The binding site on this rhodanese-related sulfurtransferase posed a mixed chemical problem. Its loops and helices were rich in carboxylates, which are costly to bury without a polar partner, and among them lay tyrosines and aliphatic side chains that offered nonpolar surface. An antibody Fv had to accommodate both.

Target sequence: MLKHTKTLLDVRMDKKEFDVDKVMDMFCCKEYIYIPFDEIVDNENLEYMLDKSKEYFVVCNSGNKSKYVVDMLNSLGFKAFNIEGGLKGLLEDDKLNVS

Starting Fv: VH: QVQLVQSGAEVKKPGSSVKVSCKASGGTSKSPVIGWVRQAPGQGLEWVGSVVLTSGTANYARKFQGRVTITADKSSNIAYMELTSLRFEDTAVYYCARLLIFEVYTGPPSRRGLLNVWGQGTTVTVSS VL: QSALTQPPSASGSPGQSVTISCTGTYNDVELINYISWYQQHAGKVPKLMIFEVSRRPSGVPDRFSGSKSGNTASLTVSGLQAEDEADYYCSSYDASLDTVVFGGGTKLTVL

Predicted complex (target, then binder):
Amino acid sequence: MLKHTKTLLDVRMDKKEFDVDKVMDMFCCKEYIYIPFDEIVDNENLEYMLDKSKEYFVVCNSGNKSKYVVDMLNSLGFKAFNIEGGLKGLLEDDKLNVS
Amino acid sequence: QVQLVQSGAEVKKPGSSVKVSCKASGGTSKSPVIGWVRQAPGQGLEWVGSVVLTSGTANYARKFQGRVTITADKSSNIAYMELTSLRFEDTAVYYCARLLIFEVYTGPPSRRGLLNVWGQGTTVTVSS
Amino acid sequence: QSALTQPPSASGSPGQSVTISCTGTYNDVELINYISWYQQHAGKVPKLMIFEVSRRPSGVPDRFSGSKSGNTASLTVSGLQAEDEADYYCSSYDASLDTVVFGGGTKLTVL
Repeated sequence: MLKHTKTLLDVRMDKKEFDVDKVMDMFCCKEYIYIPFDEIVDNENLEYMLDKSKEYFVVCNSGNKSKYVVDMLNSLGFKAFNIEGGLKGLLEDDKLNVS
Repeated sequence: QVQLVQSGAEVKKPGSSVKVSCKASGGTSKSPVIGWVRQAPGQGLEWVGSVVLTSGTANYARKFQGRVTITADKSSNIAYMELTSLRFEDTAVYYCARLLIFEVYTGPPSRRGLLNVWGQGTTVTVSS
Repeated sequence: QSALTQPPSASGSPGQSVTISCTGTYNDVELINYISWYQQHAGKVPKLMIFEVSRRPSGVPDRFSGSKSGNTASLTVSGLQAEDEADYYCSSYDASLDTVVFGGGTKLTVL
């Protein structure tokens, strides 16, 4: 096993439609998981919901809440990376959102 | 982690009803789901149903539809399971358990569930 | 009846390995892909030993392992010890019915 599964972890509080497949392709993700910020913070069950053998690319709207989640997940031994600028930043470079 | 403490043992007559409680404490989840599992003497585990503590939304196993009511009191974090028209074969230990449910998208959506925390069990004996 | 089938019993001597099977009744690979295993000692509450086929919760010894092949999941207990004598249930969440399914259970005896 030479390659870790990459997962897009969406932590937005107000989930709006966006081109999930395009963002997953940008970061070479094979999975998409949605756990809103207020449910993932201080969640005692993360070891059942997430897998330390995977890499998590964490996204929110602006990149601020996802940064907090990334820091928390890494402190717990997960492999997490922040998508800087969030979905808003990706929209500036491309038309990823259908709304 | 959430802890589940159940009400005490009950002895009931056939045709009566029983209501078992399950108090959830110590957890950090905003919307815990409590499931109910029963086990008759010498028998296996059997799913009864579940309830979302915050919304009170309940689901029931087909076998128990019409005889079981599962409810929640959000303010106290207590789930209840009430079984009516009791029969001798309803004699069992009734467990509550935390049903951890979440959704993953690896292609089509997939809901996953497991029972990671269990109450101590409540023995219900139906006897004349 | 359950959509998950287990043998009613299994046995082994201390130090040996024992494998308990759990087969989907309708060739339903979806149930098998997310199998959990619960251990229950006599008179005690069940305990989660394995989830997602092969993952162990913190605190479960690595001599408990899980696998799958086709429409069958397996729990293997290696280095068998007396305290492993218990009932074992496979289980899965059936998303189409929003219900939990249990196998019939396997009584493991340590000889």

All structures and binding effects were computed, and none of these antibodies was made or assayed. Heavy- and light-chain residues carry the prefixes H: and L:, target residues carry none, and numbering is sequential along each chain. Each round was compared with the parent, the best design up to that point.

Round 1 tested L:F51A, at a framework position where the phenylalanine packed against Y48 in a target helix. The variant ranked far worse. It could not be placed on the target with confidence, so its contacts were unknown. Cutting the ring back to a methyl group probably removed part of the wall around Y48.

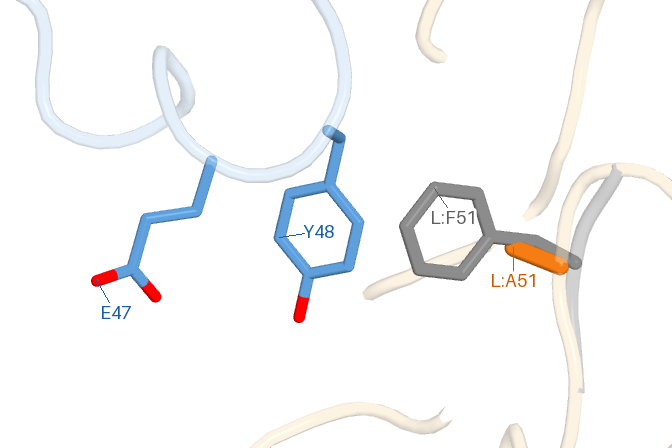
L:F51A overlaid on the parent's pose near E47 and Y48, with the old side chain in gray, the new one in orange and target residues in blue. In every panel, a dashed line is a polar contact in that particular model; the discussion ignores those that don't recur across predictions.

Round 2 introduced H:Y105G in CDR-H3. The tyrosine lay against Y32 on a target strand, and the two backbones shared a hydrogen bond. Predicted binding was essentially unchanged, and the parent was retained. Glycine preserved the backbone bond. Packing on Y32 was lost, as was that of H:L100 on M49 and H:T106 on E31, but H:E103 gained a salt bridge with K15 and contact with Y34, which may have compensated.

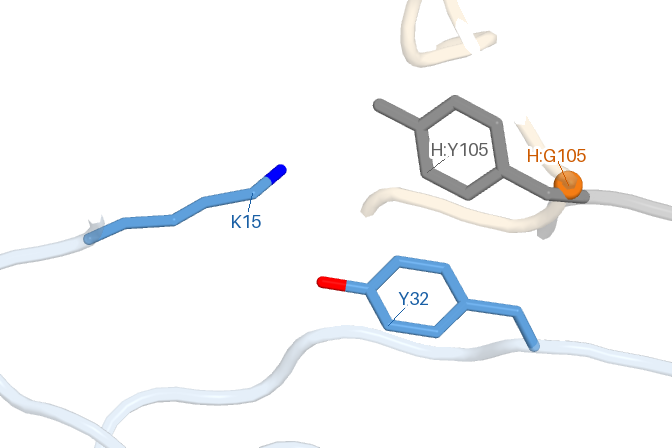
H:Y105G with K15 and Y32.

Round 3 combined H:S29G/H:L114G. The serine in CDR-H1 only grazed E44, while the leucine in CDR-H3 rested on Y48. The pair was predicted to diminish binding sharply, and no reliable pose emerged. Losing the leucine's cover over Y48 was a plausible cause, although added flexibility from either glycine could also have contributed.

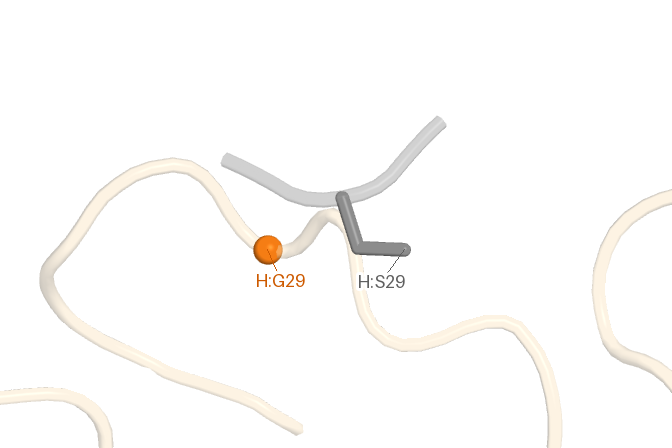
H:S29G overlaid on the parent's pose, with no target residue near enough to draw.

In round 4, H:L100Y/L:F51L altered a CDR-H3 leucine that touched N45, Y48 and M49, along with the framework phenylalanine beside Y48. This design ranked far below the parent and had no dependable binding mode. Moving aromatic bulk from one neighbor of Y48 to another may have spoiled the fit, but the two effects could not be separated.

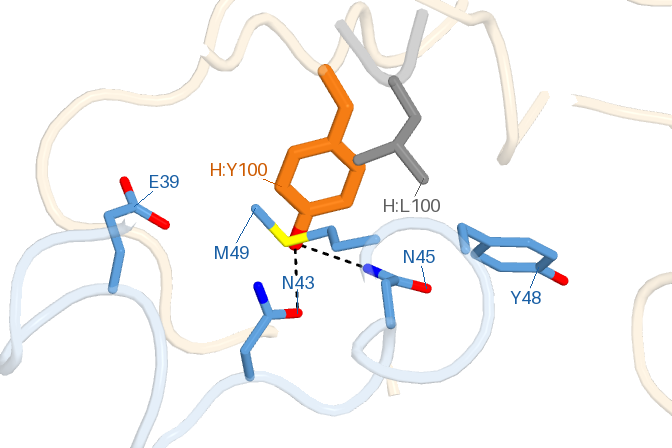
H:L100Y with E39, N43, N45, Y48 and M49.

Round 5 made the substitution L:R55Y in CDR-L2. The arginine packed against D51, formed a salt bridge with it and hydrogen-bonded to the backbone of E47 and L50. Predicted binding was weaker. Tyrosine still touched and hydrogen-bonded to D51, but the charge pairing and backbone bonds were gone. A neutral phenol was probably a poor replacement for a guanidinium group, which can serve several oxygen acceptors at once.

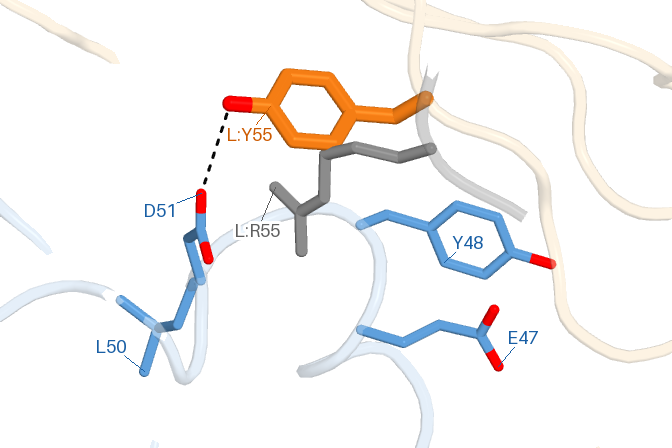
L:R55Y with E47, Y48, L50 and D51.

Round 6 examined H:E103Y, at a CDR-H3 glutamate that made only marginal contact with I33. The variant ranked better and became the parent. The tyrosine packed against K15, Y32 and Y34, and its backbone hydrogen-bonded to that of Y34. The gain likely came from replacing a little-used negative charge near an acidic surface with a ring able to lie against the strand's tyrosines.

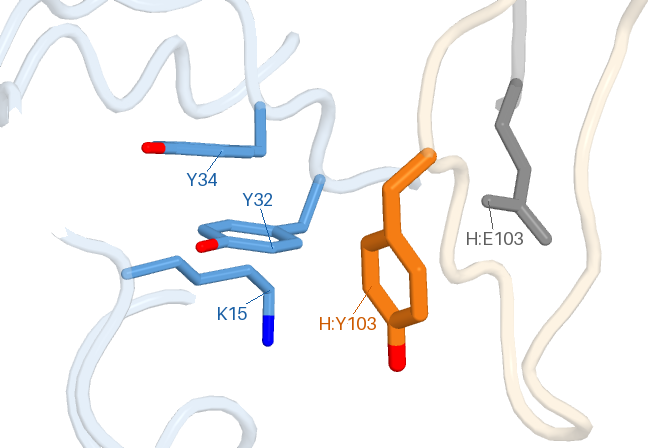
H:E103Y with K15, Y32 and Y34.

Round 7 applied H:L100V/H:Y105L/L:E52R. In the new parent, H:L100 touched N45 and Y48, and L:E52 in CDR-L2 brushed K54. H:Y105 now packed on V20, D21, M24 and Y32, with a hydrogen bond to D21 as well as its backbone bond to Y32. Predicted binding was far weaker, and the complex could not be modelled confidently. Valine's shorter reach, the missing tyrosine hydroxyl and a positive charge near K54 were all possible causes.

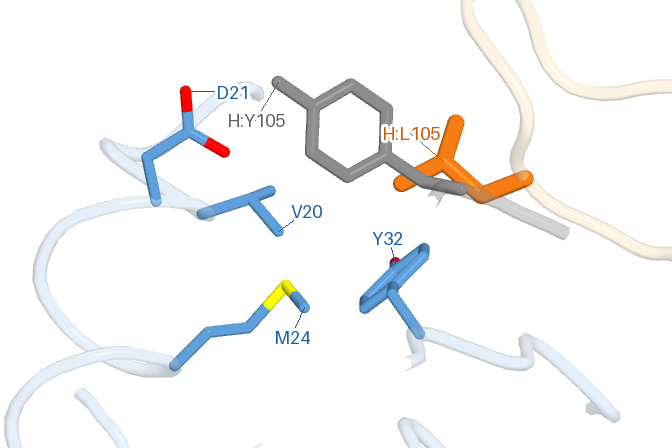
H:Y105L with V20, D21, M24 and Y32.

Round 8 tested H:V104I/H:R112Y/L:I32L. Within CDR-H3, the valine packed on I33, and the arginine paired with E31 while lying near the like charge of K54. L:I32 in CDR-L1 had no persistent target contact. Together the substitutions were predicted to boost binding, and all were carried forward.

H:I104 reached E31 as well as I33, and H:F102 gained contact with Y48, whereas H:Y112 and L:L32 made no steady contacts. There were costs: the E31 salt bridge disappeared, H:Y103 left K15 and Y34, and L:E52 came near the like charge of D51. Broader packing and relief of the repulsion with K54 may have outweighed these, though no substitution was tested alone.

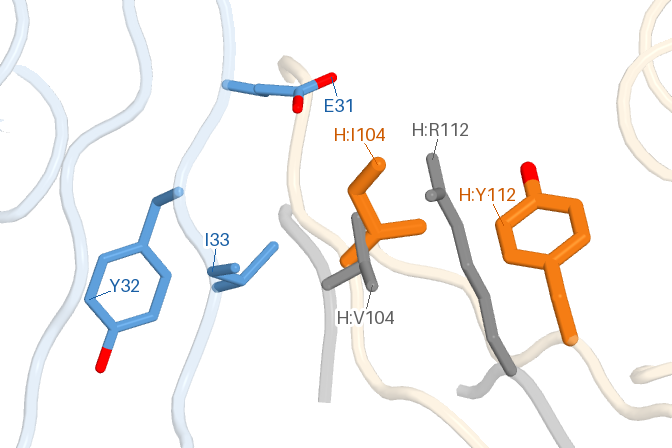
H:V104I/H:R112Y with E31, Y32 and I33.

Round 9 placed H:S31R/H:P32Y in CDR-H1, where the serine lightly touched E39 and the proline had no regular contact with the target. The design ranked much worse. Neither new side chain engaged the target steadily, and H:I104 lost its contact with E31. These small contact changes did not explain so large a drop, but removing the proline may have altered the loop's shape.

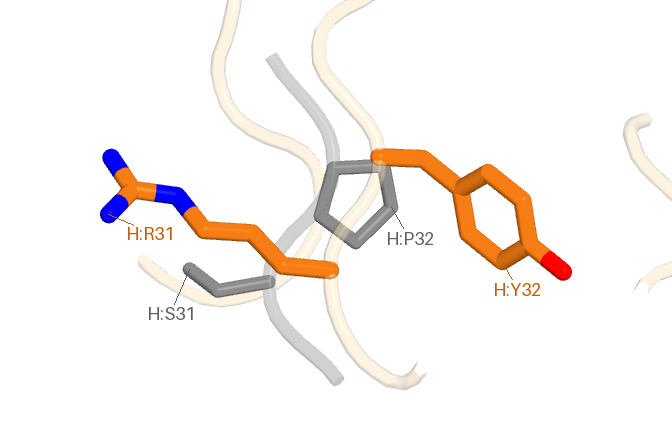
H:S31R/H:P32Y, with no target residue within drawing range.

In round 10, CDR-H3 received H:F102I/H:T106Y/H:N116M. The phenylalanine covered Y48 and M49, the threonine rested on E31, and the asparagine touched Y48 and hydrogen-bonded to N45. Predicted binding became much weaker. H:Y106 still met E31, and H:I102 and H:M116 still met Y48, but the M49 contact and the bond to N45 were lost. H:Q1 also lost its N45 bond and E44 packing, and H:Y103 left Y32. New contacts from H:Y105 to I33 and Y34 apparently could not offset these losses.

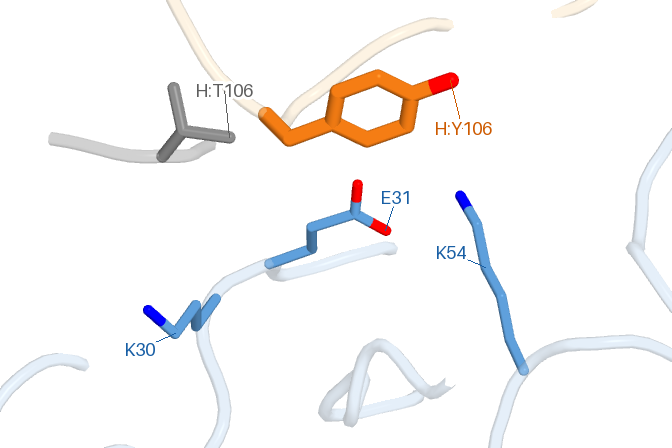
H:T106Y with K30, E31 and K54.

Round 11 paired H:S31R/H:P109S, replacing the serine at the edge of E39 and a CDR-H3 proline that made no steady target contact. Predicted binding was stronger, and this variant became the parent. H:R31 formed salt bridges with D38 and E39, packed against E39 and hydrogen-bonded to it through its own backbone. H:S109 remained off the target, and L:E52 was no longer close to D51.

Charge pairing was the likeliest source of the gain, although an indirect effect of H:P109S could not be excluded. The contrast with round 9 suggested that the arginine needed a suitable loop shape, perhaps maintained by H:P32, to reach the acids.

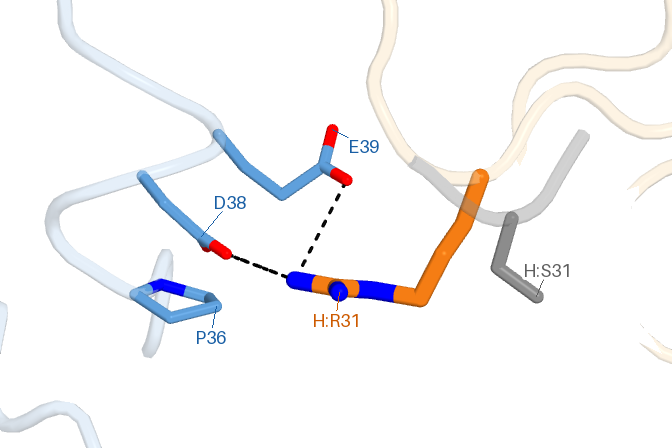
H:S31R with P36, D38 and E39.

Round 12 introduced H:G26S/L:F51Y, at a CDR-H1 glycine that skimmed E44 and at the phenylalanine against Y48. The combination was predicted to diminish binding greatly. L:Y51 kept the Y48 packing and added a hydrogen bond to the E47 backbone, while H:S26 had no lasting contact. However, H:Q1 lost its bond to N45, H:T28 a backbone bond to E44, and H:R31 its salt bridge with D38. Either the serine distorted CDR-H1 or the added hydroxyl may have displaced the interface.

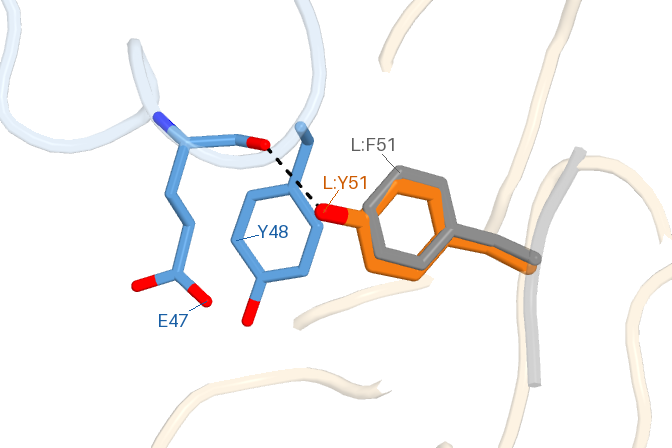
L:F51Y with E47 and Y48.

Round 13 tested H:R31I/L:F51V/L:P57D. The arginine bridged D38 and E39, while the phenylalanine and the CDR-L2 proline both flanked Y48. The result ranked far worse than the parent. The pose shifted, H:I31 scarcely reached E39, and the heavy-chain N-terminus lost contacts with E44 and N45. L:V51 and L:D57 still packed on Y48, and L:D57 and L:R55 gained hydrogen bonds to it. These probably could not repay the lost salt bridges and the smaller side chain at L:51.

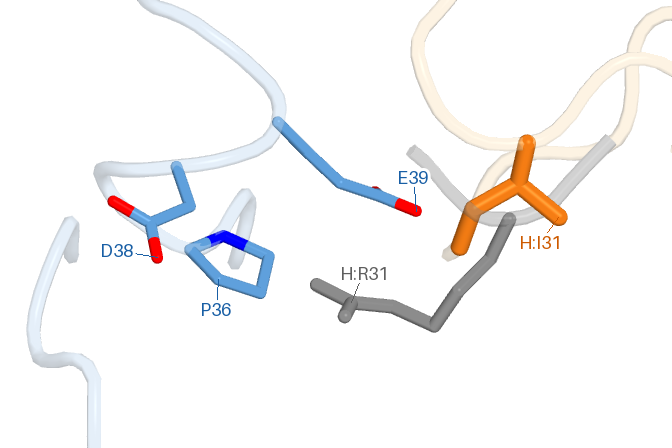
H:R31I with P36, D38 and E39.

Round 14 made the substitution H:V52I in CDR-H2, at a valine with no steady target contact. It ranked about level with the parent, which was kept. The isoleucine also stayed off the target, consistent with the neutral result, and a new hydrogen bond from H:S29 to E39 brought no evident benefit.

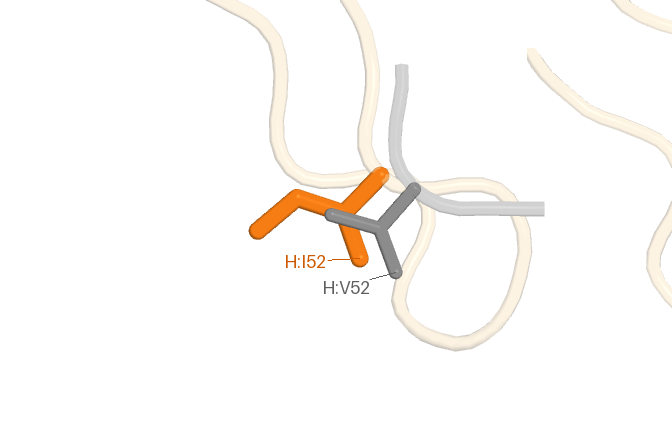
H:V52I, with no target residue close enough to show.

Round 15 combined H:R31N/H:L100F, changing the arginine paired with D38 and E39 and the leucine against N45 and Y48. Predicted binding was far weaker. H:F100 added contact with M49 and H:Y105 with Y34, but H:N31 did not engage the target, the pose moved, and N-terminal contacts with E44 and N45 were again lost. Both the missing charge and the larger ring could have been responsible.

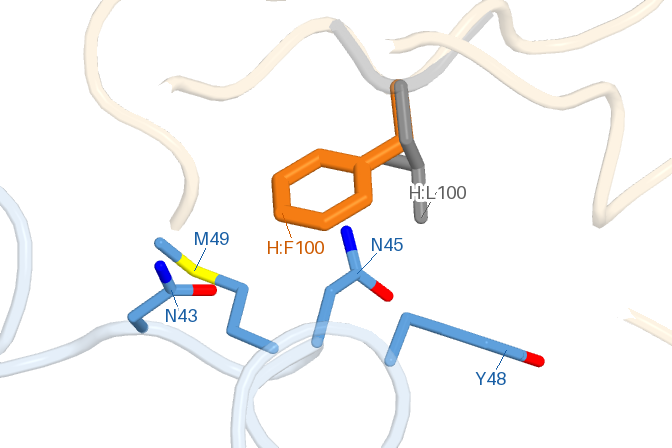
H:L100F with N43, N45, Y48 and M49, with the parent overlaid on the new pose.

The best design overall came from round 11. It carried H:S31R/H:E103Y/H:V104I/H:P109S/H:R112Y/L:I32L, ranked far better than the starting Fv and had a confidently predicted interface.

Final Fv: VH: QVQLVQSGAEVKKPGSSVKVSCKASGGTSKRPVIGWVRQAPGQGLEWVGSVVLTSGTANYARKFQGRVTITADKSSNIAYMELTSLRFEDTAVYYCARLLIFYIYTGPSSRYGLLNVWGQGTTVTVSS VL: QSALTQPPSASGSPGQSVTISCTGTYNDVELLNYISWYQQHAGKVPKLMIFEVSRRPSGVPDRFSGSKSGNTASLTVSGLQAEDEADYYCSSYDASLDTVVFGGGTKLTVL

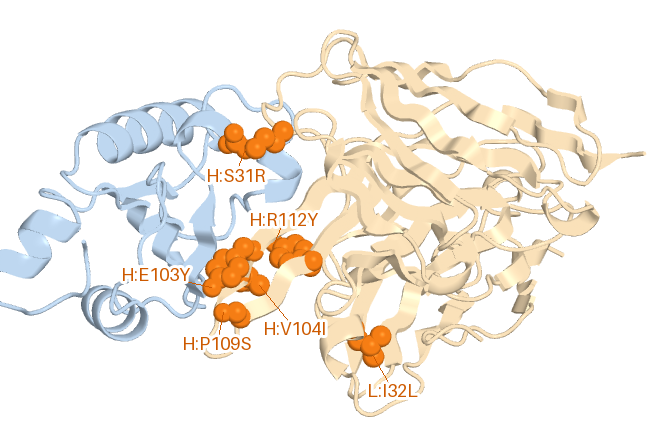
The final complex, with the target in pale blue, the Fv in pale orange and side chains that differ from the start as orange spheres.

Taken together, the predictions favored a close, largely nonpolar enclosure of Y48 by H:L100, H:F102, H:L114, L:L48, L:F51 and L:P57, with H:N116 also bonding to N45. Every variant that changed one of these residues ranked far worse, although only L:F51A did so in isolation. Along the strand from E31 to I33, they favored an aromatic at H:103 and a branched aliphatic at H:104. Glycine was tolerated at H:105 in the starting design, but the tyrosine there later reached V20, D21 and M24.

At the acidic patches, the predictions favored arginine, at L:55 facing D51 and at H:31 facing D38 and E39, the latter with H:P32 retained. The better designs also kept the hydrogen bonds from H:Q1, H:V2 and H:T28 to the loop around E44. The predictions argued against reshaping the Y48 enclosure, replacing either arginine with a neutral residue, and accepting a new local contact at the cost of this polar network.